User: How can a nanobody grip a patch of the SufBD protein where greasy side chains sit among acids and hydroxyl groups?

Target: MDRLSDMLDSDNSYIRTRRLTLLAYNAKWDKDYKIDEVIDKYLKHITDVKLITARQCIKLLPIIAKHKPELKSDILSKLHKADISIYEDSMQSLVYKDIQKSLKVIQKS

Starting nanobody: DVQLQASGGGSVQAGGSLRLSCVASQNIDTFINLGWYRQVPGSQRERVALIQFGTTFYAGSVEGRFTISRDNAKNSIYLQMNNLKPEDSAVYYCRAVSDTGYWGQGTQVTVSS

A model of the two together, with the target as the first chain:
């Protein structure tokens, strides 16, 4: 728990991105609800200060929603409520498209 | 090529209300977000209100007093400003974002004590 939380809060965006990725790809085997315990911290990265990390977080969320259906409502809510206006105008369209694609995949599951 | 025309500014005493309007030259459903910003001389523009994905966001200084809304049929967004304070005095700009950002020309709001 503490180490998962610490890595999600790392000053190094590559560490944050790797941890987000690892958690998502282990969602199928999360019998101890480790992802559920850190989900609020995970979802903050939808608007990560680093664009690459935010985009990766958004793209990974369908994997979590598929294997953790109890988290689906929270994931959809946070995607809908993401304030992407914090990014430069040209980057907002990229994040918007990522959010729309992930919403579509999650809502079909 | 997108034109935004802001209007509805004026002078009002503290405690009063104003409603700002912004008309777009195209269907506002095509934008990722729509918002109102304000600027006093010598300061950067600050975001006042935003609509994105049907969700509204407000600056803390205006929450509970200002309401952003939209009318797709009129290609318009609005800012209802209630309980105005002297610190709300500024030029107000509407903004729309798609693949780039567009600004209106601004409308002056002046609130006197």

Reply: It has to cover the nonpolar surface while replacing the hydrogen bonds that polar groups make with water. All structures and binding outcomes here are computed predictions, not measurements. Numbering runs sequentially along each chain rather than by an antibody scheme, and residues are the binder's unless assigned to the target. Each candidate is built on the baseline, the best design so far, and compared with it.

User: What do T30K and R95H do?

Reply: They are expected to enhance affinity, and both enter the baseline. In CDR3, H95 replaces arginine's salt bridge to target D89 with a hydrogen bond, and V97 gains contact with target Q92. Position 30 makes no lasting contact either way. Neither mutation can be credited alone.

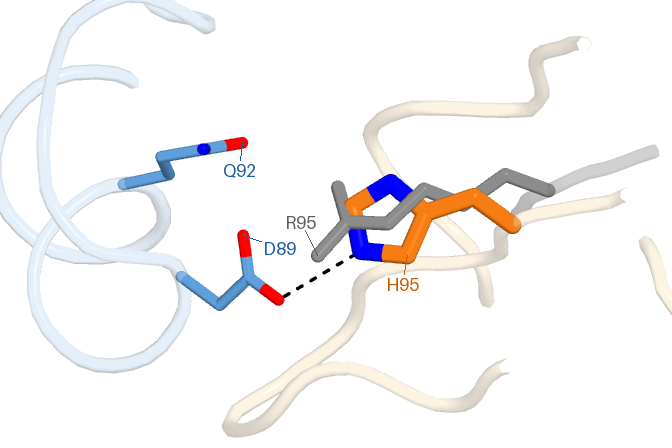
R95H beside target D89 and Q92, with the old side chain gray, the new one orange and target residues blue. In every panel, a dashed line is a polar contact in that particular model; a bond that most other predictions lack is treated as absent in the text.

User: What about I32T with F57L?

Reply: This candidate is far less likely to bind, by the model. In CDR1, I32 lies against target S93 and Y96, whereas the smaller, polar threonine keeps only Y96. In CDR2, L57 retains target K81 but gives up D83. Hydrogen bonds from N33 to target Q92 and R47 to target S85 also disappear.

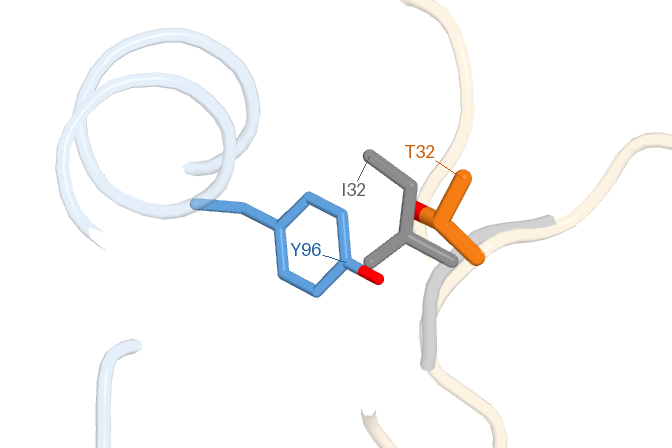
I32T near target Y96, with the old binder laid onto the new pose.

User: And F53Y with H95I?

Reply: Predicted affinity drops sharply, and the nanobody has no reliable placement. In the baseline, F53 rests on target Y96 and H95 hydrogen-bonds to target D89. Isoleucine cannot make that bond, and tyrosine's hydroxyl may be awkward to bury.

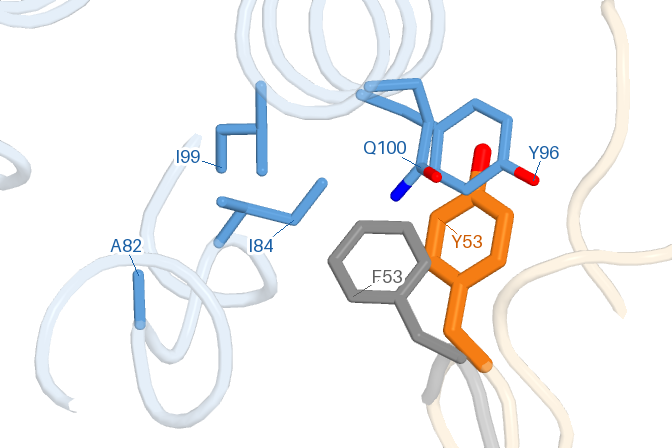
F53Y overlaid on the earlier pose, among target I84, Y96 and I99.

User: How do F53E and F57W fare?

Reply: They are expected to reduce affinity, so the baseline stands. E53 still touches target Y96 and adds a hydrogen bond to it, while L50 meets target S85. However, W57 loses phenylalanine's contacts with target K81 and D83. That loss, or a charge near nonpolar surface, may outweigh the gains.

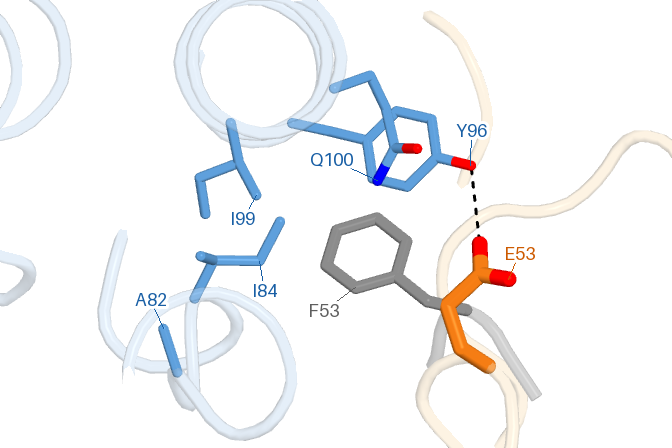
F53E with target I84, Y96 and I99.

User: What happens with L50A and S98G?

Reply: Binding becomes more likely, by the model, and both are carried forward. L50 only grazes target D83 and S85, and alanine lets go; position 98 skims target S93 before and after. Elsewhere, I32 gains target Q92, and hydrogen bonds form from N33 to target S85 and Q52 to target D83. Q52 gives up its bond to the target A82 backbone and its packing on target I84. Smaller side chains perhaps let their neighbours settle differently.

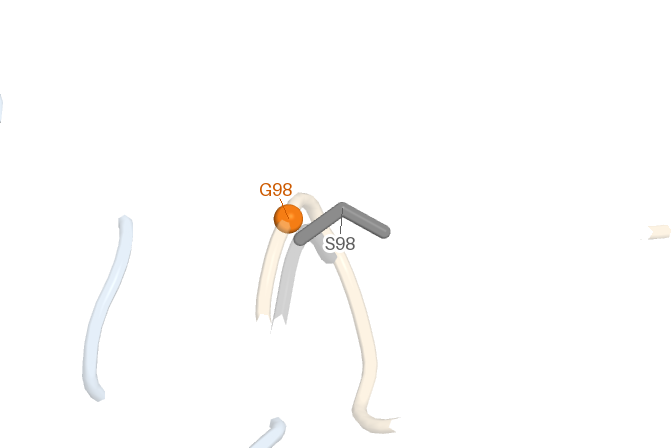
S98G, with no target residue close enough to draw.

User: What about I32E and G101N?

Reply: The model makes this pair much less likely to bind, with no dependable pose. Glutamate puts a charge where I32 nestles against target Q92, S93 and Y96, plausibly a costly burial. Asparagine also adds bulk where G101 brushes target D89.

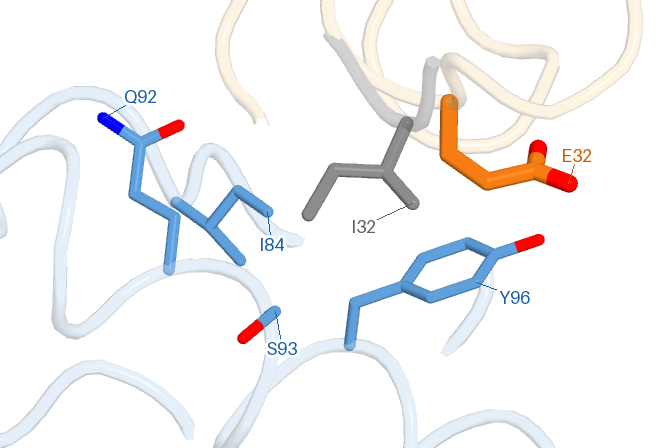
I32E superimposed on the earlier pose, near target I84, Q92, S93 and Y96.

User: And N33L with G101F?

Reply: A large reduction in affinity is expected. Leucine touches target Y96 but cannot reproduce N33's hydrogen bonds to target S85 and Q92. F101 presses on target D89 and S90, and the nanobody shifts, taking I32 away from target Q92 and S93 and onto Q100. The new contacts apparently fail to compensate.

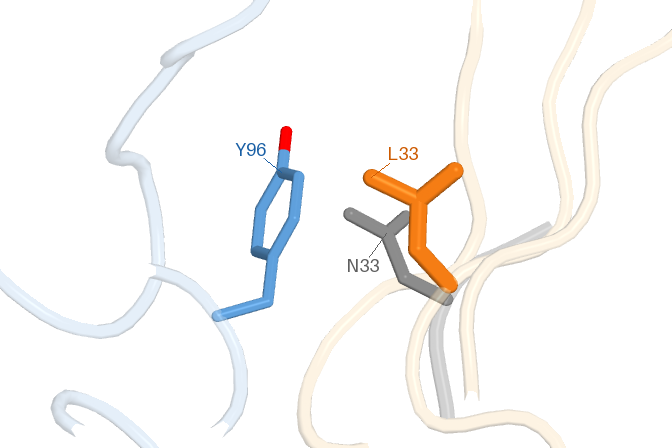
N33L beside target Y96, with the old binder laid onto the new pose.

User: How about I32L and Q52G?

Reply: Binding is far less likely, by the model, and no trustworthy pose emerges. Glycine removes the amide through which Q52 hydrogen-bonds to target D83, S85 and the I84 backbone. Leucine keeps position 32 greasy but branches differently, so it could also contribute.

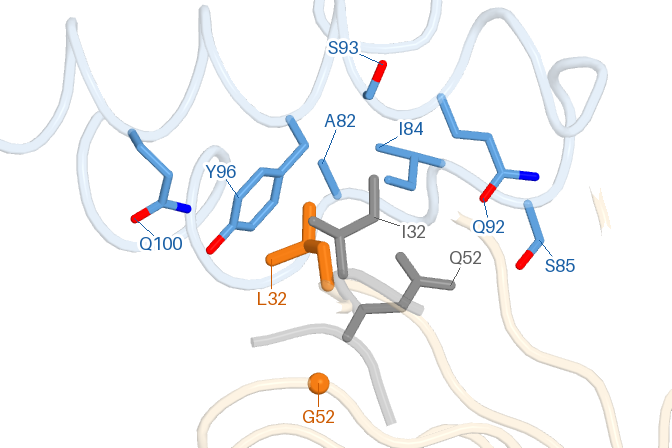
I32L and Q52G overlaid on the earlier pose, with target I84, S85, Q92 and Y96.

User: What do Q52H and G101P give?

Reply: They are expected to reduce affinity greatly, and the placement is uncertain. Histidine can hydrogen-bond, but its rigid ring may miss glutamine's partners. Proline may also constrain the backbone beside target D89.

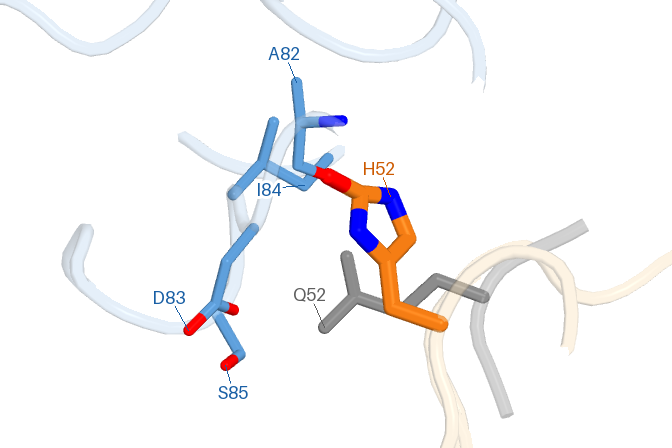
Q52H with target A82, D83, I84 and S85.

User: And T55G with G98N?

Reply: This candidate is more likely to bind, by the model, and becomes the baseline. Glycine gives up T55's hydrogen bond to the target H80 backbone, while N98 lightly touches target D89 as well as S93. F53 now reaches target H80, and binder D99 hydrogen-bonds to target S93. The benefit may therefore come indirectly, through adjustments in the loops.

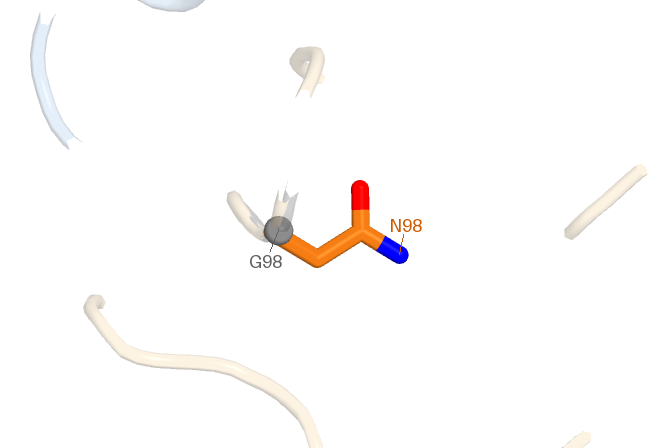
G98N, with no target residue near enough to show.

User: What happens with I32F and F57R?

Reply: Modelled affinity falls. F32 touches the same residues as isoleucine, target I84, Q92, S93 and Y96. R57 keeps target D83 and adds hydrogen bonds to the backbone of target K81 and A82. Yet F53 loses target H80 and D99 loses target S93, suggesting that the larger side chains disturb the fit elsewhere.

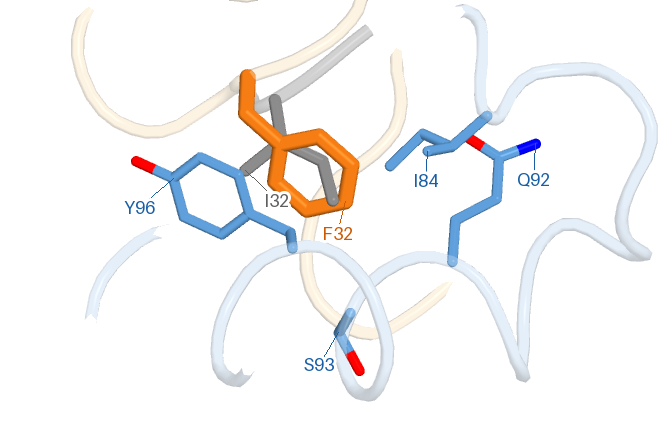
I32F among target I84, Q92, S93 and Y96.

User: What about F57Y and H95R?

Reply: Together they make binding much less likely, by the model, and leave no convincing pose. Tyrosine adds a hydroxyl to the ring lying on target D83. Arginine replaces the histidine bonded to target D89; although it forms a salt bridge in the starting design, it may suit the altered loops poorly.

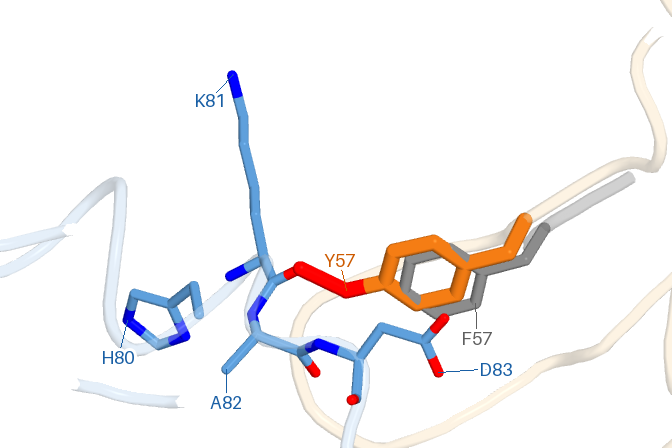
F57Y beside target H80, K81, A82 and D83.

User: How do Q52Y and G54H fare?

Reply: Expected affinity is greatly reduced, again without a settled pose. Rings replace both the glutamine bonded to target D83, I84 and S85 and a glycine that skims target H80. Crowding and lost hydrogen bonds are plausible causes.

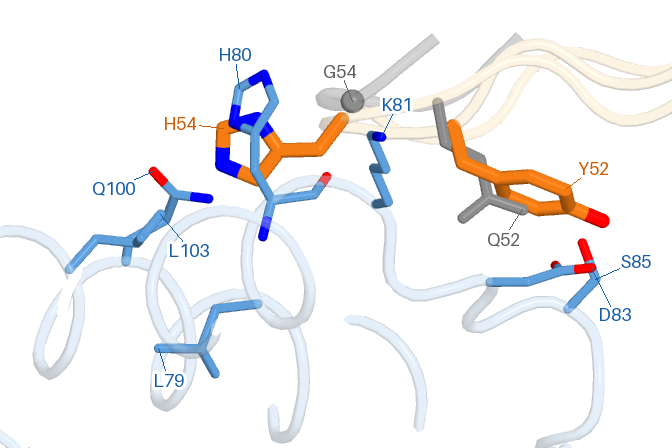
Q52Y and G54H placed on the earlier pose, near target H80, D83 and S85.

User: And I32F with F57Y?

Reply: The model rates this candidate less likely to bind. F32 retains isoleucine's partners, but Y57 loses hold of target D83. F53 again parts from target H80, and D99 from target S93. Both candidates containing I32F share these losses, which points toward that mutation without isolating it.

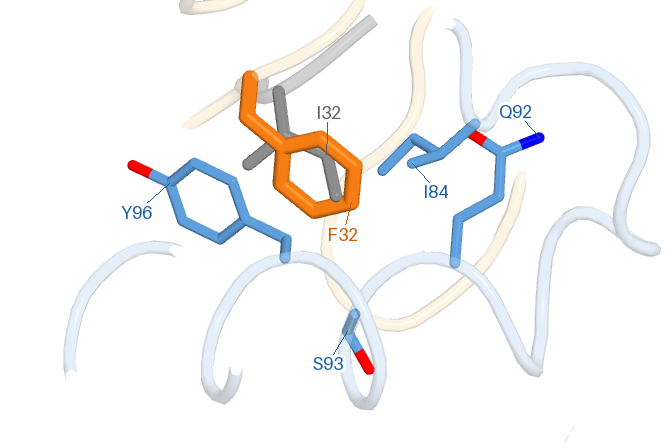
I32F with target I84, Q92, S93 and Y96.

User: What do Q52S and F57L do?

Reply: They are expected to reduce affinity steeply. L57 still rests on target D83, but serine, probably too short, keeps none of glutamine's hydrogen bonds. N33 also loses its bond to target S85, and F53 exchanges target H80 for A82.

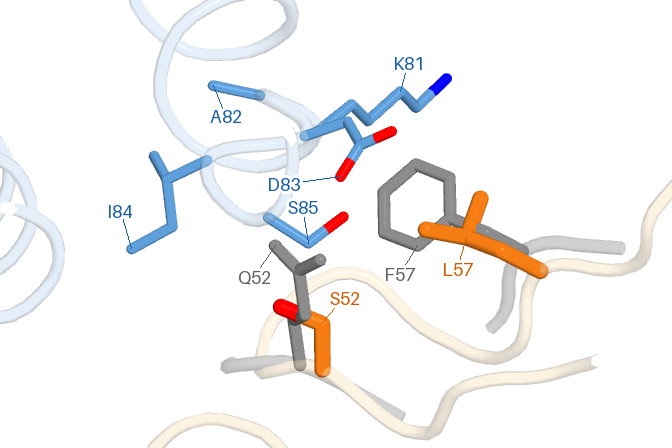
Q52S and F57L near target D83, I84 and S85.

User: How about F57L with G101S?

Reply: Binding is less likely, by the model, so the baseline stays. Where glycine only brushes target D89, S101 hydrogen-bonds to it and also touches target Q92. But the nanobody shifts: L57 leaves target D83 to graze H80 and K81, and N33 trades its bonds to target S85 and Q92 for one to Y96. The local gain seems to cost the wider arrangement.

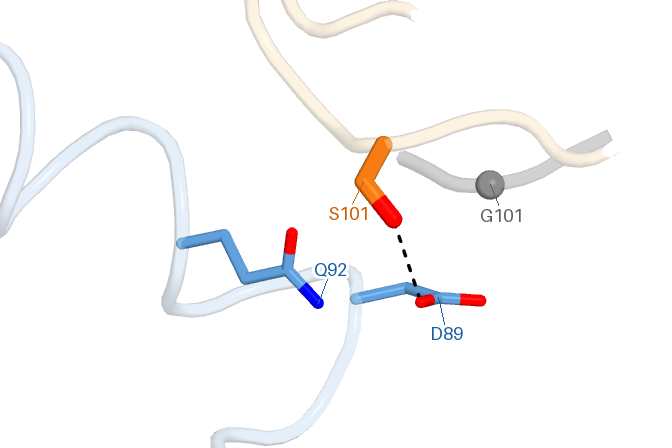
G101S beside target D89 and Q92.

User: Which design is best overall?

Reply: The baseline carrying T30K, L50A, T55G, R95H and S98N, which is far more likely to bind than the starting nanobody, by the model.

Final nanobody: DVQLQASGGGSVQAGGSLRLSCVASQNIDKFINLGWYRQVPGSQRERVAAIQFGGTFYAGSVEGRFTISRDNAKNSIYLQMNNLKPEDSAVYYCHAVNDTGYWGQGTQVTVSS

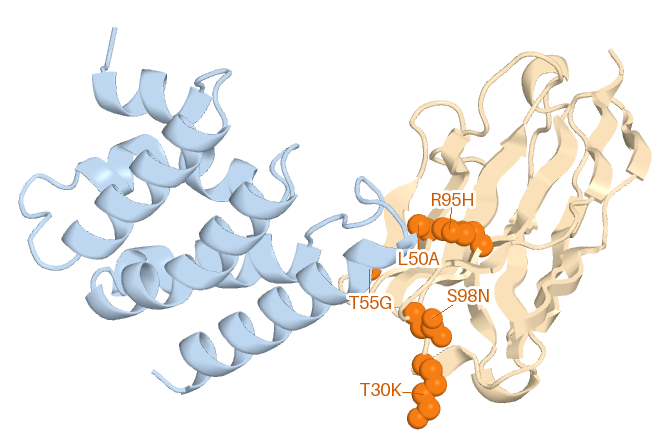
The final complex, with the target pale blue, the binder pale orange and side chains that differ from the start as orange spheres.

User: What does this target want from a binder?

Reply: The predictions favor nonpolar side chains of particular shapes: branched I32 against target I84, Q92, S93 and Y96, aromatic F53 against target H80, I84, Y96 and I99, and the unsubstituted ring of F57 on target D83.

They also favor polar partners with suitable reach. The Q52 amide bonds to target D83, S85 and the I84 backbone, and the N33 amide to target S85 and Q92, while framework R47 forms a salt bridge with target D83. In CDR3, H95 bonds to target D89 and D99 to target S93, with V97 covering target D89 and Q92.

Small residues appear to suit positions 50 and 55. Candidates that replace I32, N33, Q52, F53 or F57, or enlarge G101, all lose predicted affinity, although paired mutations leave individual blame uncertain. The predictions argue against adding a hydrogen bond or extra bulk when doing so displaces the surrounding contacts.